# A nanobody against peptide deformylase, mutation by mutation

The nanobody covers two neighbouring parts of peptide deformylase: a patch where loops present a phenylalanine and a proline among charged side chains, and a cleft bordered by a strand and a helix.

Target sequence: MALRHIVTEGDEILRKHCREVTEVTDRIRQTMTDMLETMRAEFGVGIAAPQVGIMRRMFVAEPEPGRVYYMINPVILEQSGSQTGDEGCLSVPGLIGTVDRPSHIKIEALDLDGVRQTYEFDDFDARVMCHEYDHLEGILYTDKATNVREAIEEADEEGVPSDEKKQDGSN

Starting nanobody: QLQLVESGGGLVQAGGSLRLSCTASGSTFIMGWFRQGPGKEREFVAYISVSNGVTYYADSVKGRFTISRDNAKNTLYLQMNSLKSEDTAVYYCAAVSRSDLYGYLVWGKGTRVTVSS

Predicted structure:
Amino acid sequence: MALRHIVTEGDEILRKHCREVTEVTDRIRQTMTDMLETMRAEFGVGIAAPQVGIMRRMFVAEPEPGRVYYMINPVILEQSGSQTGDEGCLSVPGLIGTVDRPSHIKIEALDLDGVRQTYEFDDFDARVMCHEYDHLEGILYTDKATNVREAIEEADEEGVPSDEKKQDGSN
Amino acid sequence: QLQLVESGGGLVQAGGSLRLSCTASGSTFIMGWFRQGPGKEREFVAYISVSNGVTYYADSVKGRFTISRDNAKNTLYLQMNSLKSEDTAVYYCAAVSRSDLYGYLVWGKGTRVTVSS
């Protein structure tokens, strides 16, 4: 397992347009495997290549654990409906914001074998795919969000052990 | 508000076993464990999907640790076998609800595991 460094807001790579993958090679497959492992280690549901410093049009999504989508050269063919919900991003740590998205999308992409696949997604799954697709265009969710705010449990994320803390209401 | 309470940490000899528990006060989508060893950054250990039981493990613990969950008790377990000195750490329970996207984790306060040689 090769965990990759996650690029955070302020780095120019998050604002660039990614290049298409010309061939699905063993190097591309290994890169996407590393992206999946990096995503899972953060309890994430999606990760795009620019978030790990790679300017290729590919992302990995796992909106439901055990169901992995490898999306190479994705194209959104259709989108419809609307939904409103909170998003956060591994590249914008500590923040969440409210984002409007289509509630249904049709998306086409190559899989790890280089085979063209067509998918339809609804609701949360569609939100994940739109979020990751935006990264390939240099778009962060904060560009589209309202009510951007700190995540609720951020202060406790620094990991003071409960069996070492004195009882004093510091939660 | 989701709260996570860990227990089961302690001192154990190398080669020994411990079982950690984490009880959640509300709905979760993914539950799992992280750890932070002395002088190290916090690292992923394992997670389990609440709905379908799918599990993932860090390479460093694969084959030695088993994550599981009791749905009726809303309790997460980590069975740690064949413990090594490098497993010494504070172990944190963490969880995501379905409404939280990307790395917004609710954390427990942690439980200390010390592995002596």
């Amino acid at each position: 397992m090769a965990l990759r460094h996650i690029v955070t807001e302020g780095d120019e790579i998050l604002r660039k347009h990614c290049r298409e993958v010309t061939e699905v090679t063993d190097r591309i497959r290994q890169t996407m495997t590393d992206m999946l492992e990096t995503m899972r280690a953060e309890f994430g549901v999606g990760i795009a290549a620019p978030q790990v410093g790679i300017m290729r049009r590919m992302f990995v999504a796992e909106p439901e654990p055990g169901r992995v989508y490898y999306m190479i050269n994705p194209v959104i063919l259709e989108q419809s409906g609307s939904q409103t919900g909170d998003e956060g991003c591994l590249s914008v740590p500590g923040l969440i914001g409210t984002v409007d998205r289509p509630s249904h999308i049709k998306i086409e992409a190559l899989d790890l074998d280089g085979v063209r696949q067509t998918y339809e997604f609804d609701d949360f799954d569609a939100r994940v795919m739109c979020h990751e697709y935006d990264h390939l265009e240099g778009i962060l969710y904060t560009d589209k969000a309202t009510n951007v705010r700190e995540a609720i449990e951020e202060a406790d994320e620094e990991g003071v052990p409960s069996d070492e803390k004195k009882q004093d209401g510091s939660n | 508000q989701l709260q996570l309470v860990e227990s089961g940490g302690g001192l154990v000899q190398a080669g020994g076993s411990l079982r950690l528990s984490c009880t959640a006060s509300g709905s979760t989508f993914i539950m799992g464990w992280f750890r932070q060893g002395p002088g190290k950054e916090r690292e992923f250990v394992a997670y389990i999907s609440v709905s379908n039981g799918v599990t993932y493990y860090a390479d460093s613990v694969k084959g030695r640790f088993t994550i599981s969950r009791d749905n009726a008790k809303n309790t997460l377990y980590l069975q740690m076998n064949s413990l090594k000195s490098e497993d010494t750490a504070v172990y944190y329970c963490a969880a995501v609800s379905r409404s939280d996207l990307y790395g917004y984790l609710v954390w427990g306060k942690g439980t200390r595991v010390t592995v002596s040689s």

Numbering is sequential along each chain and follows no antibody scheme. The nanobody's framework and loops gather around target Phe43, its CDR2 lies against target Pro65, and its CDR3 reaches into the cleft toward target His131.

Every structure here is computed, and every effect reflects a prediction of interface quality, with nothing measured. Each mutant is made from and compared with the template, the best design so far.

## Val54Asn

Val54 in CDR2, which rests on target Pro65 and Gly66, becomes asparagine. This is predicted to weaken binding greatly. The nanobody shifts, and Asn54 only grazes Gly66. A polar amide is probably a poor partner for the nonpolar proline ring.

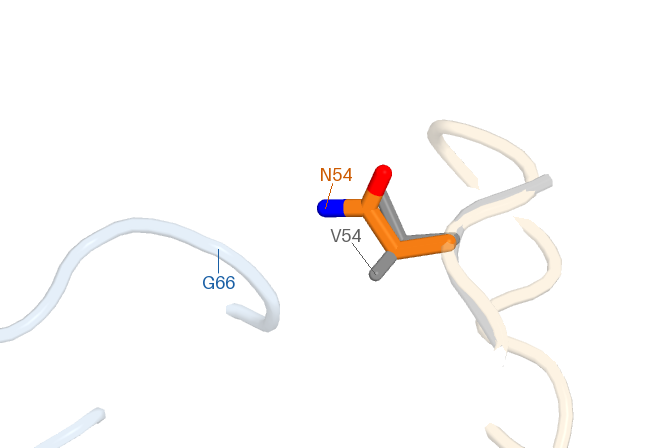
Val54Asn near target Gly66, with the old binder overlaid on the new pose, the old side chain in gray, the new one in orange and the target in blue. Dashes in these pictures mark polar contacts in a single prediction; only those that persist from model to model count as bonds in the text.

## Asn52Ser

Serine replaces Asn52, a CDR2 residue that hydrogen-bonds to the backbone of target Pro65. The mutation is predicted to be deleterious. Ser52 makes little contact with the proline and the bond is gone, presumably because the shorter side chain cannot reach.

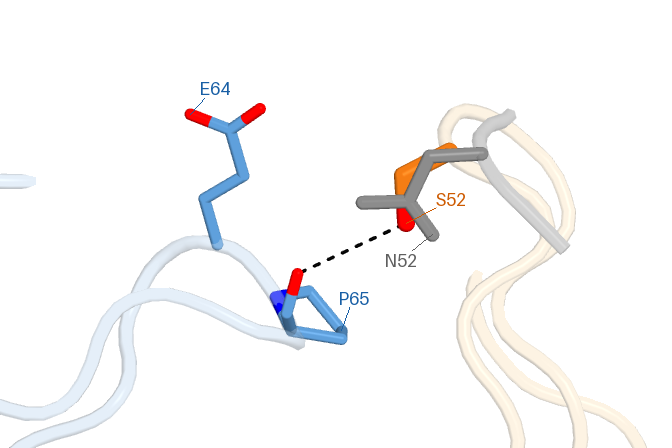
Asn52Ser beside target Glu64 and Pro65.

## Ile30Val

Ile30 in CDR1 bridges target Phe43 and Pro65, and valine trims it by a methyl group. Binding is predicted to weaken. In a shifted pose, Val30 keeps Phe43 but loses Pro65, and a new contact between nanobody Leu101 and target Ile96 apparently does not compensate.

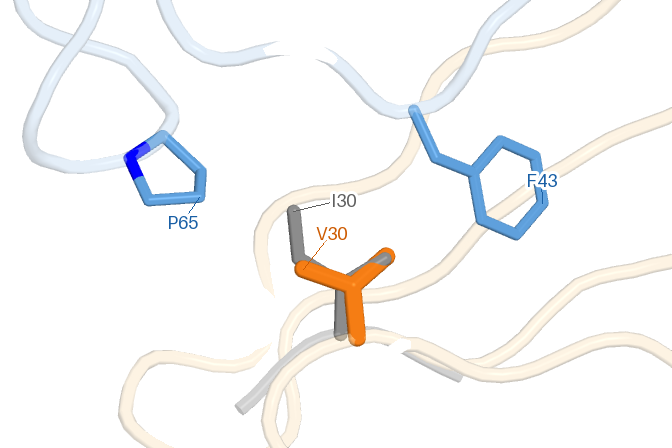
Ile30Val with target Phe43 and Pro65.

## Asn52Trp + Tyr102Ile

Tryptophan replaces Asn52 at the target's Pro65 backbone, while isoleucine replaces Tyr102 in CDR3. The tyrosine lies against target Val45, Gly46, Gly88, Cys89 and His131 and hydrogen-bonds to Glu132.

The pair is predicted to be strongly deleterious, and the mutant cannot be placed reliably on the target. Crowding at CDR2 and poorer filling of the cleft are both plausible, but cannot be told apart.

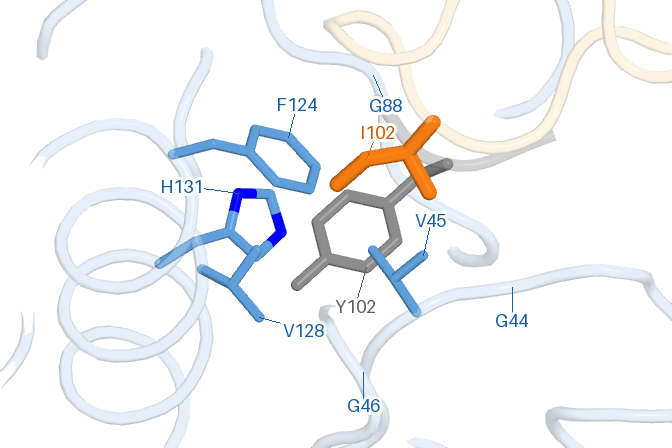
Tyr102Ile among target Val45, Gly88, Phe124 and His131.

## Tyr56Arg

Nanobody Tyr56, here changed to arginine, leans on target Arg40 and hydrogen-bonds to it, to Glu62 and to the Gly66 backbone. Much weaker binding is predicted, with no dependable pose. The loss of this network may be enough, and a positive charge beside Arg40 could add repulsion.

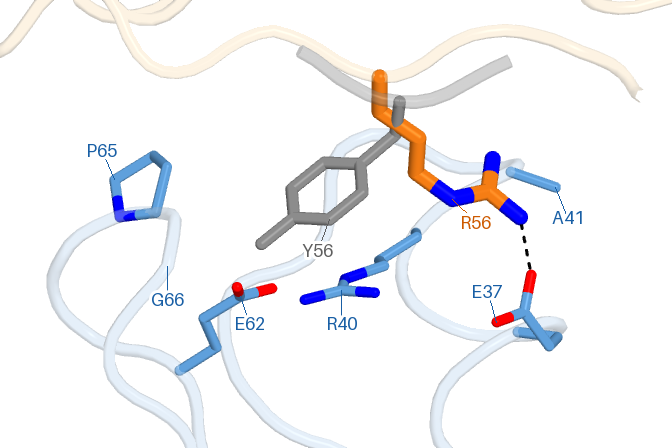
Tyr56Arg near target Arg40, Glu62 and Gly66.

## Tyr104Asn

In CDR3, Tyr104 sits against target Ala151 and Ile152 and is exchanged for asparagine. The change is predicted to be beneficial, and this mutant becomes the template. Asn104 keeps Ala151 and hydrogen-bonds to the backbone of target Gly94 and Leu95. A compact amide seems better suited than a large ring to this loop's exposed peptide groups.

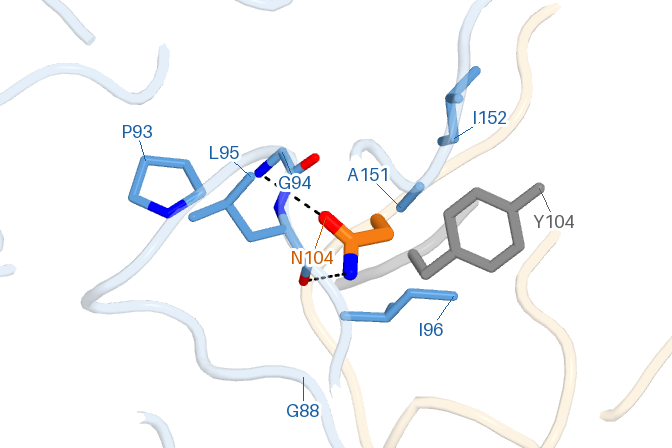
Tyr104Asn with target Gly94, Leu95, Ala151 and Ile152.

## Leu105Lys

The adjacent Leu105, which touches target Phe43, becomes lysine. This is predicted to strengthen binding and is carried forward. The pose adjusts, and Lys105 still meets Phe43 while forming a salt bridge with target Glu42 and a hydrogen bond to its backbone. Nanobody Tyr102 also regains contact with target His131. Lysine's hydrocarbon stem probably does the leucine's job while its charged tip adds the polar interactions.

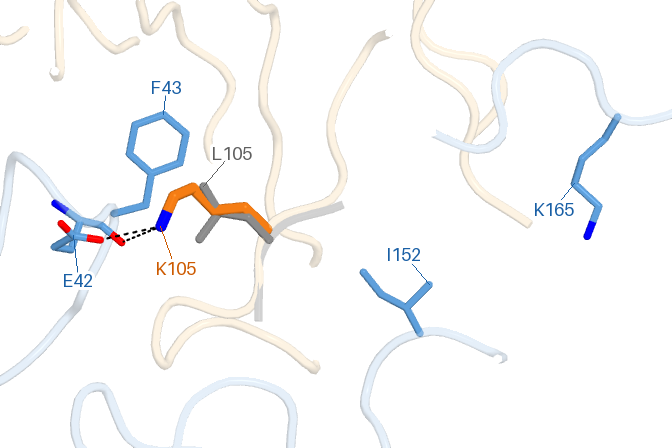
Leu105Lys beside target Glu42 and Phe43.

## Leu101Ser + Tyr102Trp

In the current template, Leu101 touches target Phe124, and Tyr102 contacts target Val45, Glu87, Gly88 and His131. They become serine and tryptophan, respectively. Stronger binding is predicted, so both mutations enter the template.

The nanobody repositions, leaving Ser101 without a consistent partner. Trp102 retains the tyrosine's contacts, extends to target Phe124, Arg127 and Val128, and hydrogen-bonds to the Asp86 backbone. The larger indole likely fills the cleft better, although this mutant does not separate its contribution from the serine's.

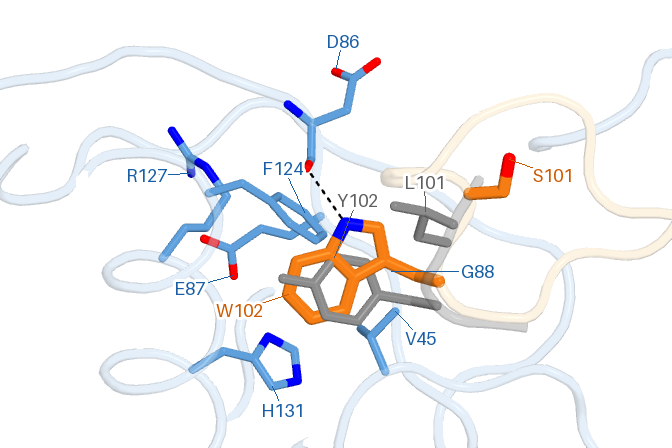
Leu101Ser + Tyr102Trp among target Asp86, Phe124, Arg127 and His131.

## Trp102Tyr + Asn104Arg

Trp102 in the cleft returns to tyrosine, and arginine replaces Asn104, which bonds to the target's Gly94 and Leu95 backbone. Together they are predicted to be deleterious. In an altered pose, Tyr102 gains a main-chain hydrogen bond with target Leu90 but lacks the contacts to Asp86, Phe124 and Arg127. Arg104 keeps only target Ala151. Either loss could account for the decline.

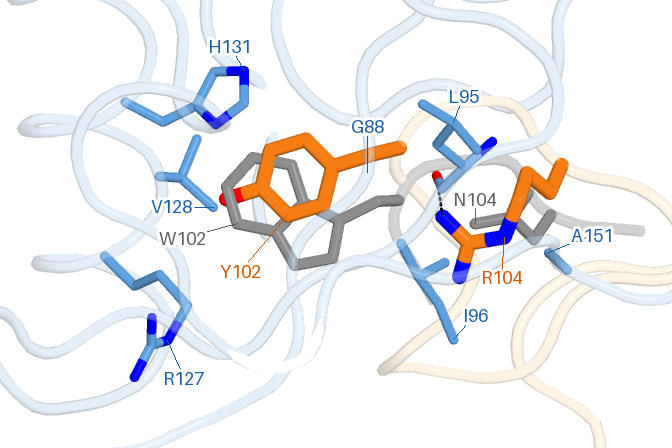
Trp102Tyr + Asn104Arg with target Leu95, Arg127, His131 and Ala151.

## Gly32Tyr

Gly32, on the strand following CDR1, is scarcely in contact with target Phe43. Putting tyrosine here is predicted to weaken binding sharply. The new ring reaches Phe43, but the nanobody moves and its Ile30, Phe44 and Tyr47 all lose that residue. Despite new contacts with target Arg40, Glu153 and Glu154, the likely problem is that tyrosine takes up space Phe43 needs.

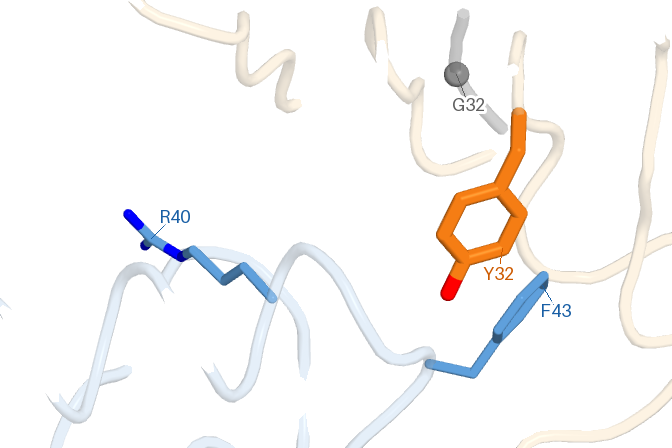
Gly32Tyr near target Arg40 and Phe43.

## Ser49Gly

Glycine removes the side chain of Ser49, which meets target Pro65 from CDR2. The effect is predicted to be neutral, and the template keeps serine. Gly49 hardly reaches the proline, but nanobody Tyr47 now touches it and Ser99 picks up target Phe124, perhaps offsetting a small loss.

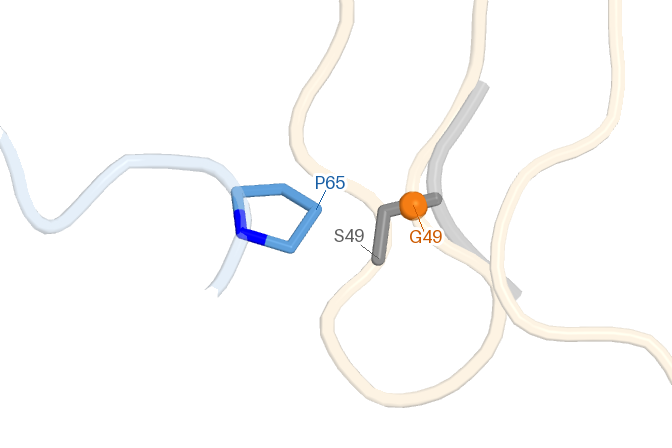
Ser49Gly beside target Pro65.

## Met31Ile + Val96Phe

Met31 in CDR1 only brushes target Phe43, whereas Val96 in CDR3 presses against it. Changing them to isoleucine and phenylalanine is predicted to be highly deleterious. Ile31 remains marginal, Phe96 adds target Val45, and nanobody Asn52 bonds to target Glu64, but Trp102 loses its bond to target Asp86. The added ring may disturb the seating of CDR3, or the isoleucine may alter the nanobody's own packing.

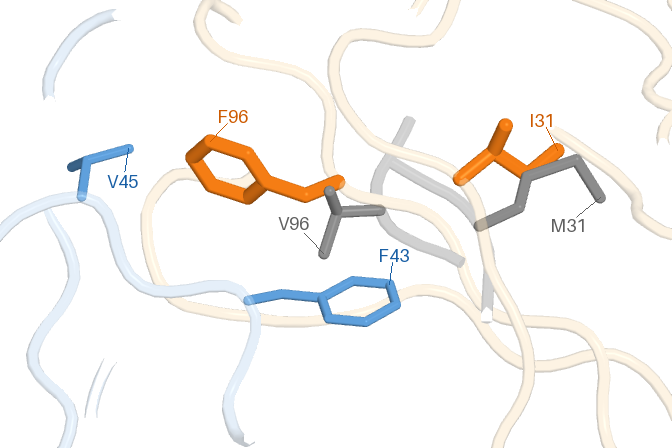
Met31Ile + Val96Phe with target Phe43 and Val45.

## Tyr56Gly + Asn104Gln

Glycine replaces Tyr56, the partner of target Arg40, Glu62 and Gly66, and glutamine lengthens Asn104 at target Gly94 and Leu95. Predicted binding falls steeply. Both positions lose their hydrogen bonds, and as the pose changes, nanobody Phe44 leaves target Phe43 while Ser49 and Val54 leave target Pro65. The missing tyrosine is a likely contributor, given Tyr56Arg, but glutamine may also carry its amide too far.

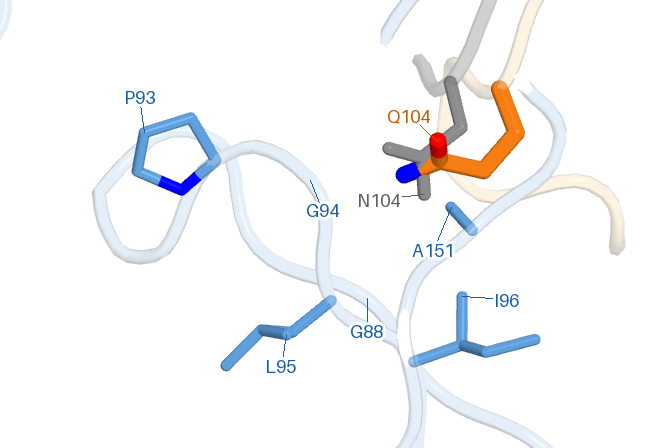
Asn104Gln near target Gly94, Leu95 and Ala151.

## Ile30Trp

Nanobody Ile30, which in this template contacts only target Phe43, is enlarged to tryptophan. The prediction is for far weaker binding. Yet Trp30 keeps Phe43 and adds target Gly44 and Pro65, and nanobody Tyr47 bonds to the target's Arg40 backbone. The contacts do not explain the result, though strain from the bulky ring is possible.

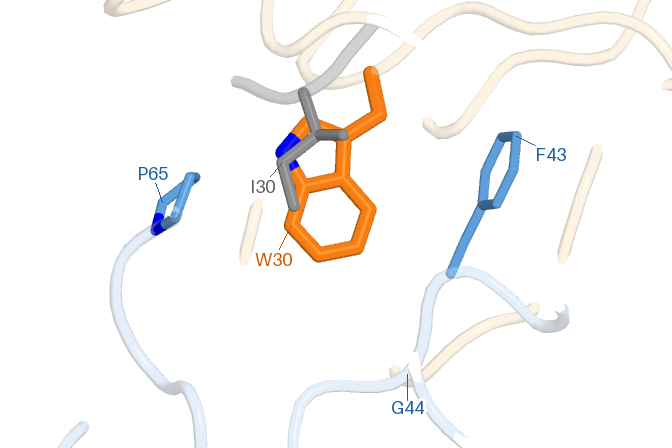
Ile30Trp with target Phe43, Gly44 and Pro65.

## Asp100Ile + Lys105Val

In CDR3, isoleucine replaces Asp100, which lies on target Phe124, and valine replaces Lys105, which engages target Glu42 and Phe43. This combination is predicted to weaken binding severely. Ile100 contacts target Ile96 instead, and Val105 holds Phe43 but loses Glu42. Nanobody Trp102 also loses its bond to target Asp86. These losses probably outweigh new polar links from nanobody Ser51 and Arg98 to target Glu64.

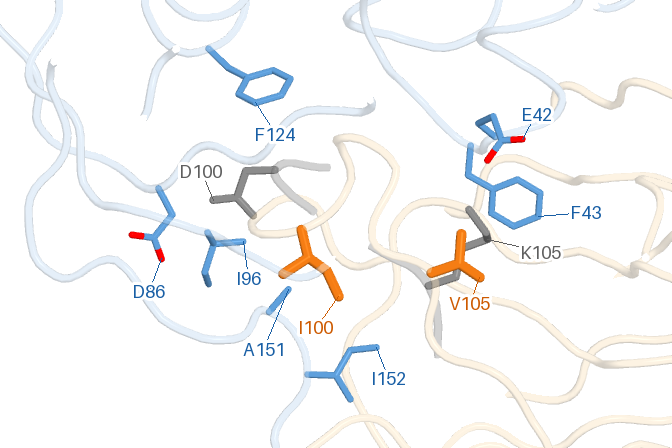
Asp100Ile + Lys105Val among target Glu42, Phe43, Ile96 and Phe124.

## Ala94Glu + Trp102Tyr

Ala94, at the base of CDR3 against target Phe43, becomes glutamate, while Trp102 in the cleft becomes tyrosine. A strongly deleterious effect is predicted. The pose moves, with Glu94 still against Phe43 and Tyr102 missing target Asp86, Phe124 and Arg127. Burying a carboxylate in a hydrophobic cluster is probably costly, and the smaller ring may add to the penalty.

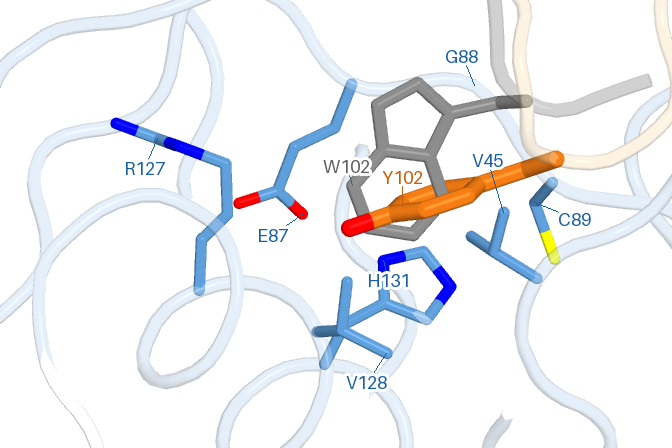
Trp102Tyr with target Val45, Gly88, Arg127 and His131.

## Gly32Leu

Leucine is introduced at nanobody Gly32, on the fringe of contact with target Phe43. Binding is predicted to be much weaker, and no trustworthy pose emerges. Since tyrosine also fares badly here, the simplest inference is that there is no room for a large side chain, aromatic or aliphatic.

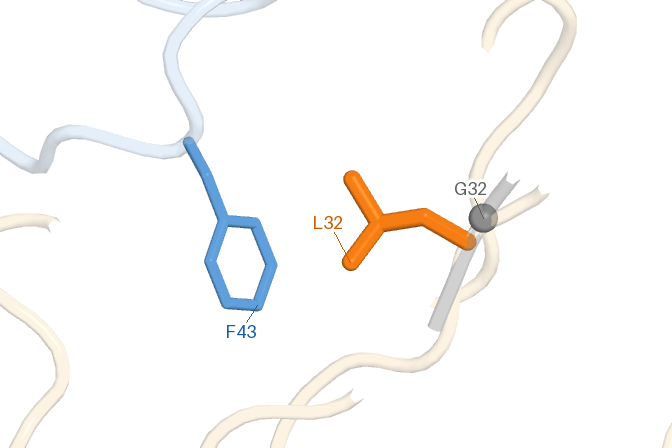
Gly32Leu beside target Phe43.

## Tyr47Glu + Lys105Trp

Nanobody Tyr47 and Lys105 both flank target Phe43, and the lysine also pairs with target Glu42. Substituting glutamate and tryptophan is predicted to be very deleterious. The placement is too uncertain to read contacts from. Glutamate would bring charge to the phenyl ring and tryptophan cannot form the salt bridge, so either may be responsible.

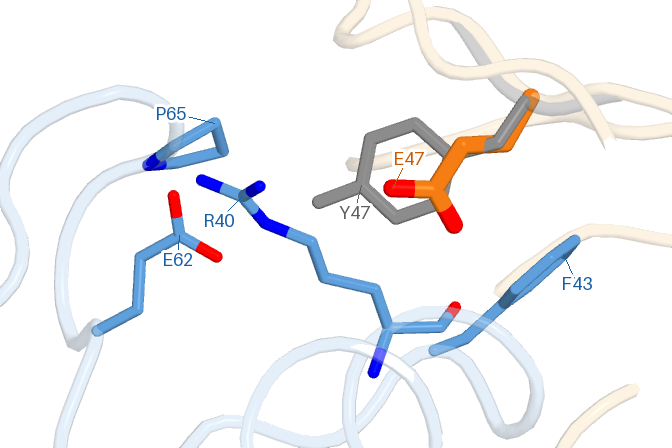
Tyr47Glu, overlaid on the template's pose, near target Arg40, Phe43, Glu62 and Pro65.

## The resulting design

The best design carries Leu101Ser + Tyr102Trp + Tyr104Asn + Leu105Lys, all in CDR3. It is predicted to bind far better than the starting nanobody, and its interface is modelled with confidence.

Final sequence: QLQLVESGGGLVQAGGSLRLSCTASGSTFIMGWFRQGPGKEREFVAYISVSNGVTYYADSVKGRFTISRDNAKNTLYLQMNSLKSEDTAVYYCAAVSRSDSWGNKVWGKGTRVTVSS

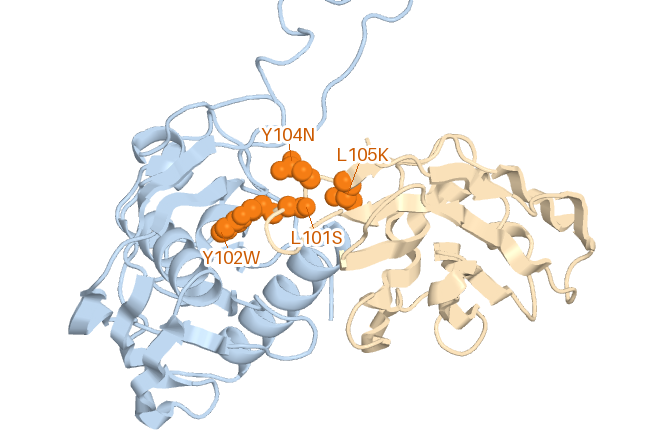
The final complex, with the target in pale blue, the nanobody in pale orange and the side chains that differ from the start as orange spheres.

## What this target wants from a binder

The predictions favor a close-fitting hydrophobic socket for target Phe43, built from nanobody Ile30, Phe34, Phe44, Tyr47, Ala94 and Val96, with Gly32 apparently leaving room for the ring. Isoleucine at position 30 outperforms both valine and tryptophan. Beside the socket, the target's Pro65 loop is best served by nonpolar Val54, the amide of Asn52, and Tyr56, which also ties in target Arg40 and Glu62. Nanobody position 49 accepts serine or glycine.

In CDR3, the predictions favor a large aromatic hydrogen-bond donor in the cleft, Trp102, accompanied by Ser101. They also favor a short amide, Asn104, against the target's Gly94 and Leu95 backbone, and a long cation, Lys105, lying across target Phe43 to reach Glu42. Nanobody Arg98 adds a salt bridge to target Asp86, though its contribution is untested.

The clearest things to avoid are bulk at nanobody positions 30 and 32, asparagine at 54 and loss of the tyrosine at 56. Acidic residues at 47 or 94 and a large ring at 96 are also suspect, though each appears only alongside another mutation. Around target Phe43, a larger side chain can touch more of the target and still be predicted to weaken binding, so fit appears to matter more than size.